# Minibinder design against a bacterial PIN domain

A helical tryptophan marked the binding site on the target, a putative nucleic-acid-binding bacterial protein containing a PIN domain. Nearby lay aliphatic side chains, accessible backbone groups and an arginine.

Target sequence: MKVALDTNILAYAEGVNGGARQATTNTWLEAAPIGDVVIPAQALGELFNLLVRKAGRSPADAQEAVLAWRNAYPVVDTSAEIVVQAARLVAHHGLSTWDAVILAAAGAAGCRLLLSEDLQDGFNWGGLTVVNPYTASDRSTDRSTSAKASVDRPASDPYPPLGWLR

Starting 77-residue minibinder: PPEFSREEIAEVAERVERFLANEDNYEELAMEGHPLYVVARQAAGRPPVPASSFDPLDPESIDKLRGLLAYLKAELQ

In silico complex, binder last:
Amino acid sequence: MKVALDTNILAYAEGVNGGARQATTNTWLEAAPIGDVVIPAQALGELFNLLVRKAGRSPADAQEAVLAWRNAYPVVDTSAEIVVQAARLVAHHGLSTWDAVILAAAGAAGCRLLLSEDLQDGFNWGGLTVVNPYTASDRSTDRSTSAKASVDRPASDPYPPLGWLR
Amino acid sequence: PPEFSREEIAEVAERVERFLANEDNYEELAMEGHPLYVVARQAAGRPPVPASSFDPLDPESIDKLRGLLAYLKAELQ
Repeated sequence: MKVALDTNILAYAEGVNGGARQATTNTWLEAAPIGDVVIPAQALGELFNLLVRKAGRSPADAQEAVLAWRNAYPVVDTSAEIVVQAARLVAHHGLSTWDAVILAAAGAAGCRLLLSEDLQDGFNWGGLTVVNPYTASDRSTDRSTSAKASVDRPASDPYPPLGWLR
Repeated sequence: PPEFSREEIAEVAERVERFLANEDNYEELAMEGHPLYVVARQAAGRPPVPASSFDPLDPESIDKLRGLLAYLKAELQ
């Protein structure tokens, strides 16, 4: 089964927003996440823009990061049909254009989940469900339960969802 | 929701079983538990819910996930 990643998952893995969720996100990705991970091409383009314009990376470093993601996971290209479905999503559900492209690409790839903090958690469209995986991370500050939990835990998230990425 | 294939149901059941086998580490697996609960419900033909409806530290949430596992295993028979 397939799982799509939105731009904000990639951004957290890259340490954006002070690195608060970087360790958690990368640990999950390395531990064989639920299903086969795919990345909408639109999310890579948004990641590049975010790394350069908001995270202060050089274009060369941002390009290297985007290439690493493309080489690590299958990428879903943005076809004309995906754009048409995205327009329908905007008209019927009030999504922003680029959020709708990401969701439509995930749908076209046959994904069961789209992991995103910014889209509405639990939004369902054609058997694809948006999931915010970070809700439990806010409670990870209850760290009394494991003597072996020496993992680098992110600080409490002091910021709102990643709306500033768009 | 579109029907899950038998291969998808089997994959979801296997991942739920693996998650439940690590009861002492639920906090470390919390990021997996939320998406897993949502997809297990979908595979069982249940209405969609927000991931925030699942609490891996709540025994009642874990019991719901065990119930979903039993249902999915029965569907594979």

All structures and binding effects here were predicted by computation, and none was measured.

The binder's second helix initially lay along the target's hydrophobic surface, while its first helix and loops added polar contacts. Each design mutated the incumbent, meaning the best binder so far.

## 1. Glutamine 42 to glutamate

Binder Gln42, in the second helix, hydrogen-bonded to target Thr129 and the backbone of Gly127. With glutamate there, much of the predicted affinity was lost, and no reliable pose emerged. Glutamate cannot donate a hydrogen bond as the amide can, which may explain the loss.

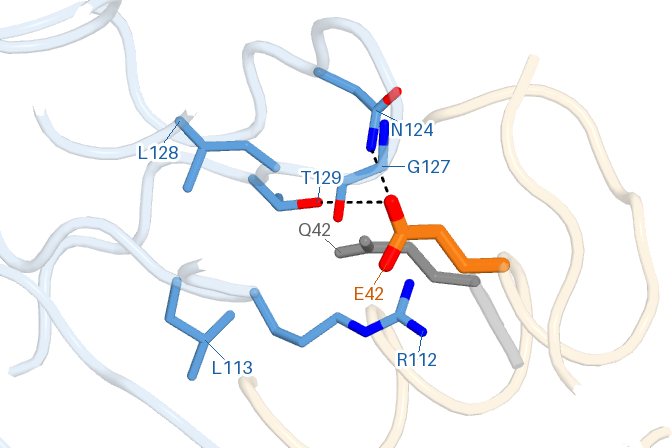
Glutamine 42 (gray) to glutamate (orange), with target residues including Gly127 and Thr129 (blue). Each close-up shows one of several predicted models, with close polar atoms joined by dashes; the text goes by what most predictions agree on, which may be fewer bonds.

## 2. Methionine 31 to isoleucine, glutamine 42 to glutamate

The same glutamate was paired with a mutation of binder Met31, which nestled among target Thr24, Thr25, Trp28, Pro133 and Tyr134. Predicted affinity was severely compromised, and the binder's placement was uncertain. Since glutamate alone had already been damaging, the isoleucine could not be judged.

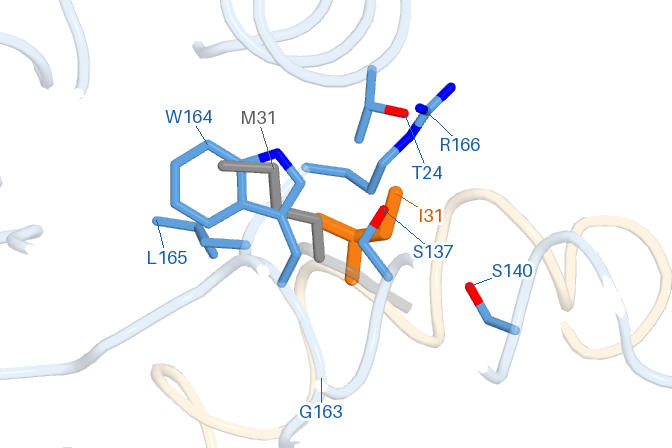
Methionine 31 to isoleucine, with target residues including Thr24, Ser137 and Trp164.

## 3. Proline 2 to arginine

Pro2, in the binder's N-terminal loop, only grazed target Arg112 and Gly126. The computed binding call for arginine was a large loss, with no dependable pose. Repulsion from Arg112 or a looser terminus was conceivable in this background, but such faint contacts offered no firm explanation.

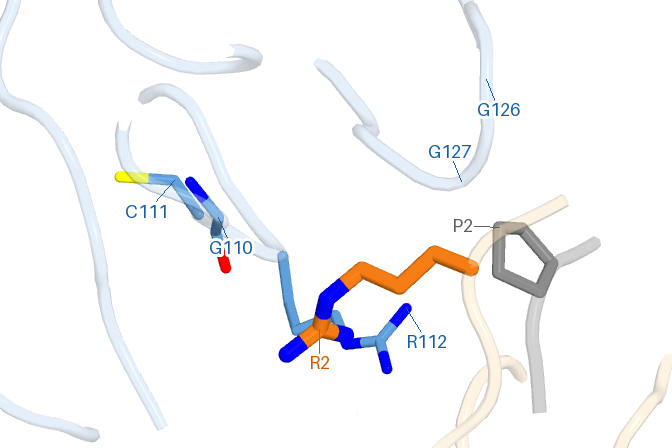
Proline 2 to arginine, overlaid on the earlier pose near target Gly110, Arg112 and Gly126.

## 4. Alanine 51 to glutamine, aspartate 55 to threonine

In a binder loop, the Ala51 backbone hydrogen-bonded to target Asp121, and Asp55 formed a salt bridge with target Arg139. The double mutant was expected to bind far less avidly than the incumbent and could not be placed reliably. Removing the charge may have contributed, though neither mutation was tested alone.

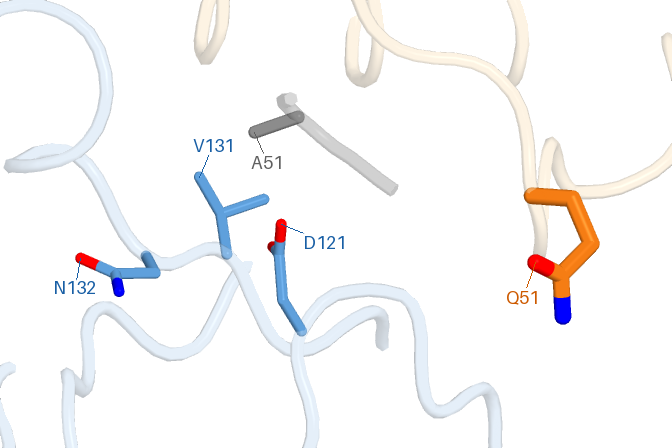
Alanine 51 to glutamine, overlaid on the earlier pose near target Asp121, Val131 and Asn132.

## 5. Valine 39 to isoleucine

Binder Val39, in the second helix, rested against target Met1 and Leu113. As a result of the mutation, predicted affinity was neither gained nor lost, and the incumbent stayed. Isoleucine kept both contacts and also reached target Ile34 and Arg112. There seemed to be room for another carbon, but no reward.

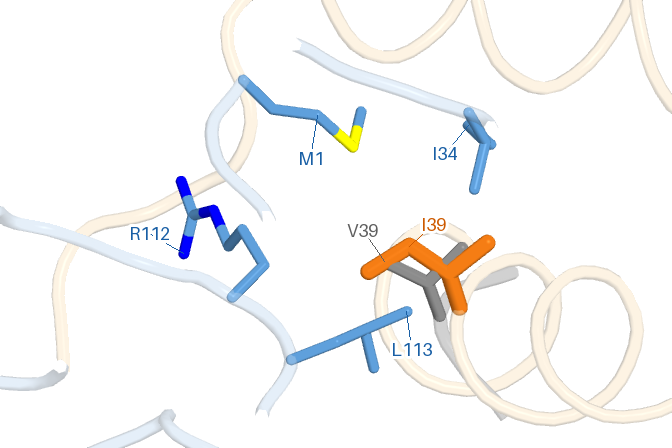
Valine 39 to isoleucine, with target Met1, Ile34, Arg112 and Leu113.

## 6. Phenylalanine 4 to glycine, aspartate 55 to glutamate

Both binder loop residues met target arginines: Phe4 lay against Arg112, and Asp55 paired with Arg139. Modelled affinity was badly compromised, leaving no trustworthy pose. Glycine removed an aromatic surface and glutamate lengthened the acid's reach, so either could have been responsible.

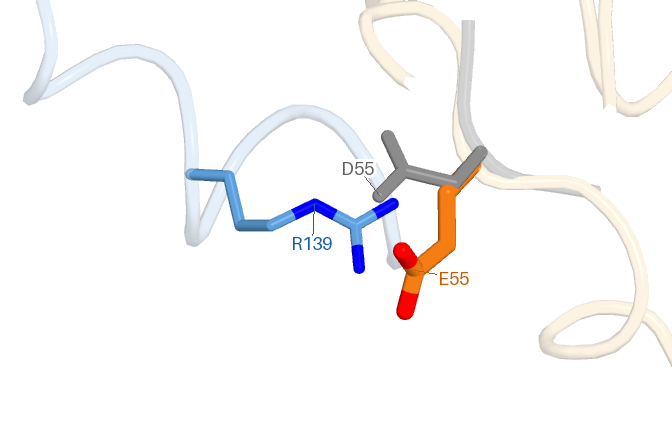
Aspartate 55 to glutamate, overlaid on the earlier pose beside target Arg139.

## 7. Glutamine 42 to arginine

Arginine replaced the binder amide that linked target Gly127 and Thr129. The predicted call was a heavy loss, without a convincing pose. Arginine can donate hydrogen bonds, but it is longer and charged. Taken with the glutamate result, this suggested a preference for a neutral side chain of glutamine's size.

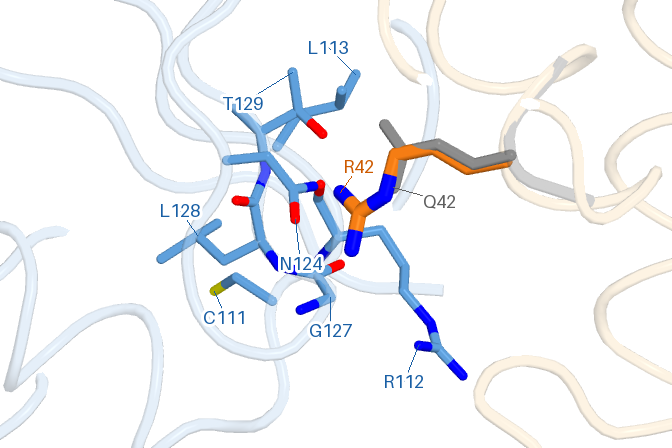
Glutamine 42 to arginine, overlaid on the earlier pose near target Arg112, Gly127 and Thr129.

## 8. Arginine 41 to asparagine

Binder Arg41 sat in the second helix without lasting target contact. With asparagine there, the binder was expected to bind more avidly, and it became the incumbent. Asn41 made no persistent contact either, so the interface did not explain the gain.

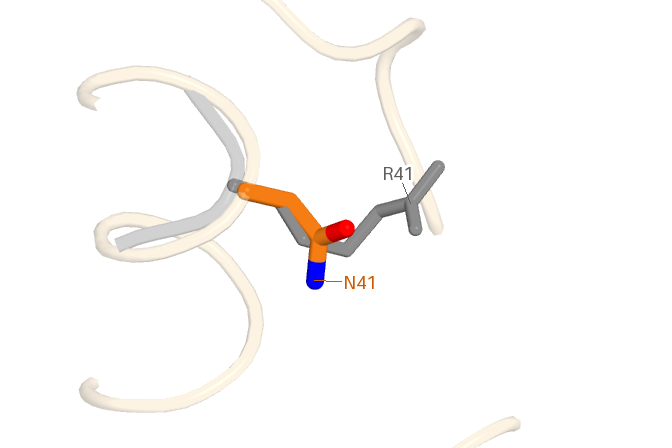
Arginine 41 to asparagine, with no target residue near enough to draw.

## 9. Glutamate 8 to alanine, arginine 15 to lysine

On the binder's first helix, Glu8 touched target Met1 and formed a salt bridge with Arg112. Binder Arg15 lay against target Ile34 and hydrogen-bonded to the backbone of Ala32 and Pro33. Mutating both cost a great deal of predicted affinity, and the pose was unresolved. Alanine lacks the charge and lysine the branched hydrogen-bonding head, so both were plausible causes.

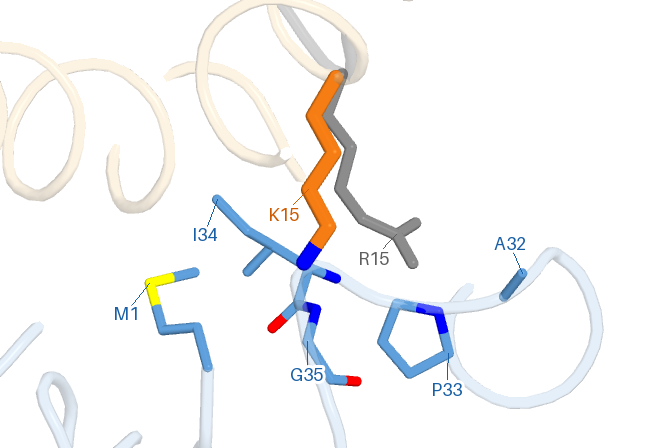
Arginine 15 to lysine, overlaid on the earlier pose near target Ala32, Pro33 and Ile34.

## 10. Leucine 36 to valine

Binder Leu36 met target Ile34 from the second helix. Computed affinity with valine was sharply compromised, and no credible pose remained. The shorter, beta-branched side chain may have fallen short of Ile34 or weakened the helix.

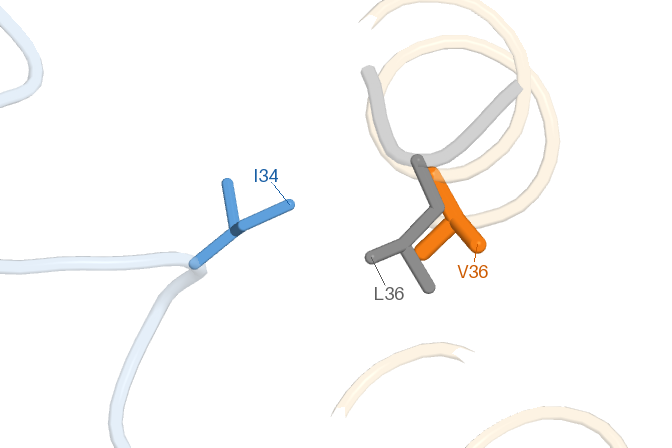
Leucine 36 to valine, overlaid on the earlier pose beside target Ile34.

## 11. Glutamate 8 to aspartate

This mutation shortened the binder acid that contacted target Met1 and Arg112. The modelled call was a large loss. Asp8 kept the salt bridge but left Met1, and the pose shifted, bringing binder Ala51 against target Val131. Charge alone apparently did not suffice without glutamate's reach.

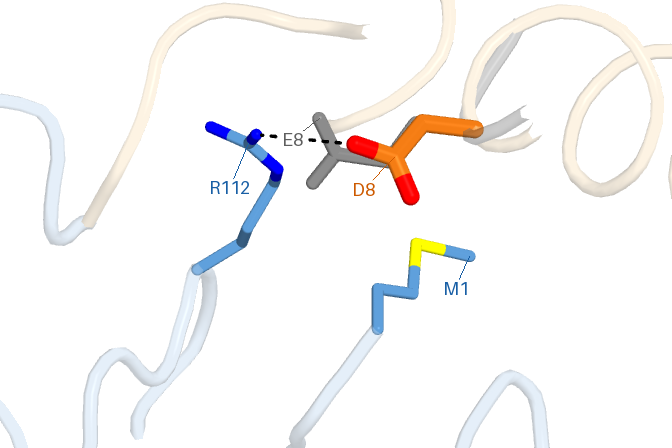
Glutamate 8 to aspartate near target Met1 and Arg112, with the old binder overlaid on the new pose.

## 12. Proline 2 to arginine, proline 35 to isoleucine

In the incumbent, the Pro2 backbone hydrogen-bonded to target Arg112, and Pro35 in the second helix touched target Ile34, Leu115 and Val131. The double mutant was predicted to bind far more avidly and became the incumbent, retaining Asn41.

In a shifted pose, Ile35 settled against target Trp28, Leu115 and Pro133, and binder Glu32 gained a hydrogen bond to Trp28. Arg2 kept the backbone bond and added one to the target Gly110 backbone, though it lay against the like-charged Arg112. Some packing disappeared, including that of binder Val12 with target Met1. Isoleucine plausibly suited both the helix and the hydrophobic patch better than proline, but this design did not separate the mutations.

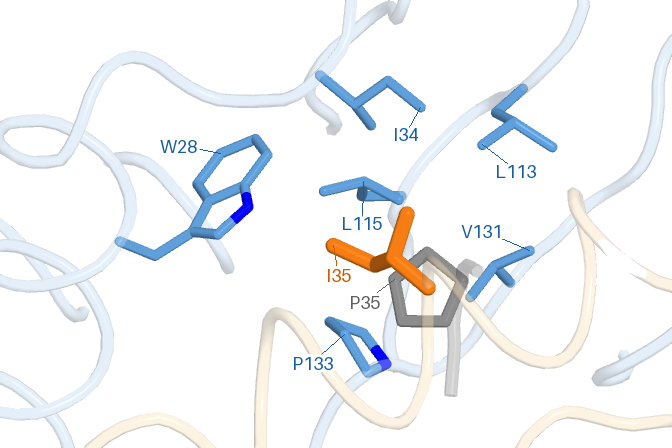
Proline 35 to isoleucine, with target residues including Trp28, Leu115 and Pro133.

## 13. Arginine 15 to isoleucine, isoleucine 35 to methionine

Binder Arg15 bonded to the target backbone at Ala32 and Pro33, while Ile35 contacted target Trp28, Leu115 and Pro133. As a result of the two mutations, predicted affinity was lost. Ile15 retained only packing with target Ile34, and Met35 exchanged Pro133 for target Ile34 and Leu113. The missing hydrogen bonds were a likely cost, although methionine may have shared the blame.

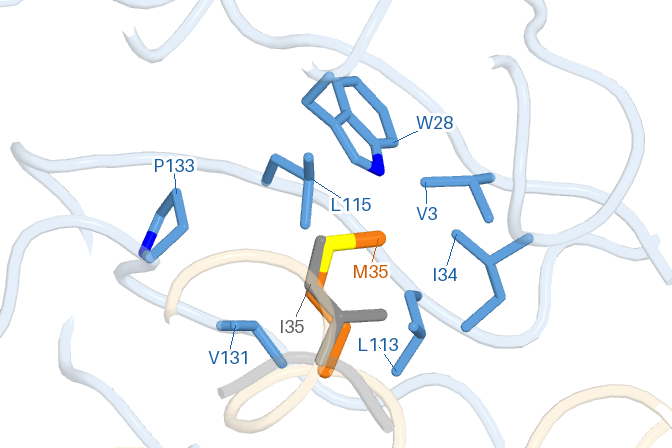
Isoleucine 35 to methionine, with target residues including Trp28, Ile34, Leu113 and Leu115.

## 14. Isoleucine 35 to glutamate, alanine 51 to glycine

Binder Ile35 occupied the patch beside target Trp28, and the Ala51 backbone bonded to target Asp121. Predicted affinity for the double mutant was greatly compromised, with no well-defined pose. Burying a carboxylate among nonpolar groups seemed the likelier cause, as glycine can still form backbone bonds.

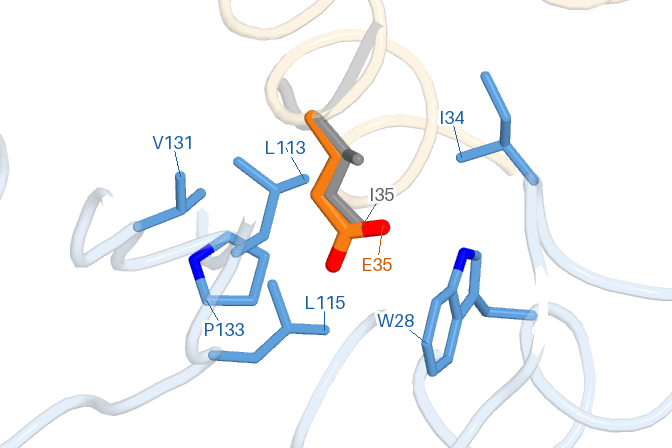
Isoleucine 35 to glutamate, overlaid on the earlier pose near target Trp28, Leu115 and Pro133.

## 15. Arginine 2 to proline, alanine 51 to glycine

Binder Arg2 engaged target Gly110 and Arg112, and Ala51 bonded to target Asp121. The computed call was essentially no change, so the incumbent stayed. The pose shifted and the Gly110 bond vanished, but the backbone bonds to Arg112 and Asp121 survived. This pointed to position 35 as the main influence in designs 12 and 14, although it was never mutated alone.

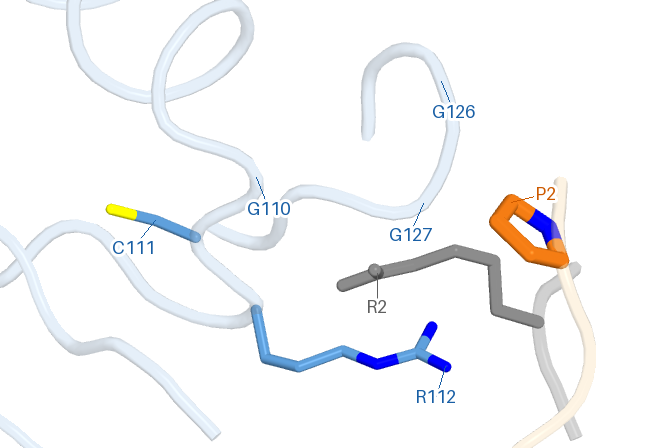
Arginine 2 to proline, with target residues including Gly110 and Arg112.

## 16. Glutamate 11 to proline, glutamate 32 to tyrosine

Binder Glu11 touched target Ile34 and bonded to the Gly35 backbone, while Glu32 hydrogen-bonded to target Trp28. The mutant was expected to bind much less avidly than the incumbent. The pose moved, Pro11 had no lasting target contact, and Tyr32 touched Trp28 without the hydrogen bond. Proline may have distorted the first helix, but the lost bonds could also have mattered.

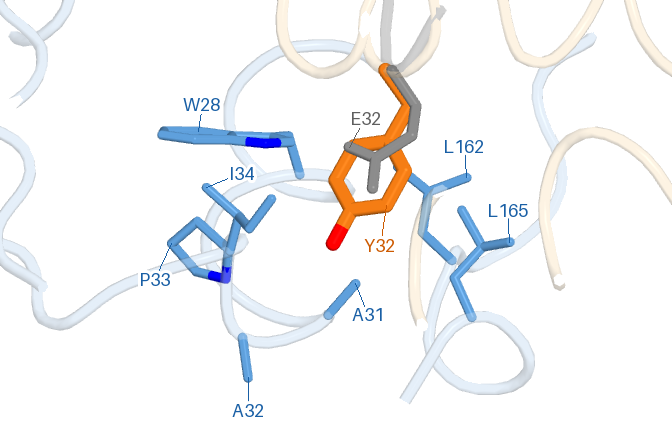
Glutamate 32 to tyrosine near target Trp28, Ala31 and Ile34, with the old binder overlaid on the new pose.

## The best design and what the target favored

Design 12 was best overall and was predicted to bind far better than the start. It carried proline 2 to arginine, proline 35 to isoleucine and arginine 41 to asparagine.

Final sequence: PREFSREEIAEVAERVERFLANEDNYEELAMEGHILYVVANQAAGRPPVPASSFDPLDPESIDKLRGLLAYLKAELQ

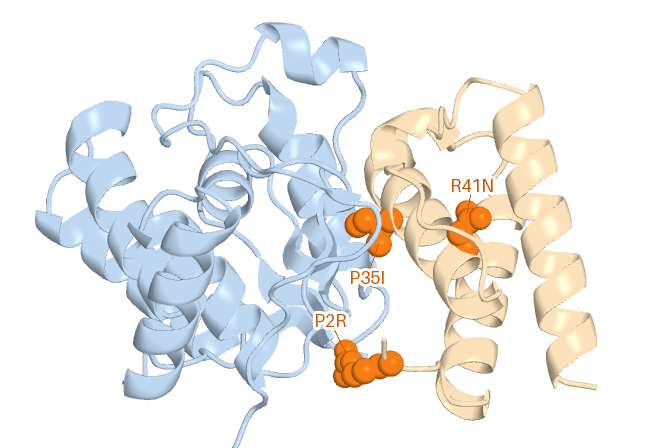
The final complex, with the target pale blue, the binder pale orange and the mutated side chains as orange spheres.

The predictions favored a hydrophobic face on the binder's second helix: Met31 and Ile35 against target Trp28 and Pro133, Leu36 against target Ile34, and valine or isoleucine at 39 beside target Met1. Around it, they favored polar side chains of suitable length, with binder Glu8 reaching target Arg112, Arg15 the target backbone at Ala32 and Pro33, and neutral Gln42 target Thr129. Binder Glu11 and Glu32 added hydrogen bonds, and Phe4 added packing, though none was tested alone. Binder positions 2 and 51 bonded through their backbones and tolerated some change alongside Ile35, while Asn41 was favored for unexplained reasons.

The predictions disfavored a charge at binder position 42 and shorter side chains at 8 or 36. With less certainty, because the mutations came in pairs, they also argued against an acid at 35, proline at 11 and replacement of Arg15.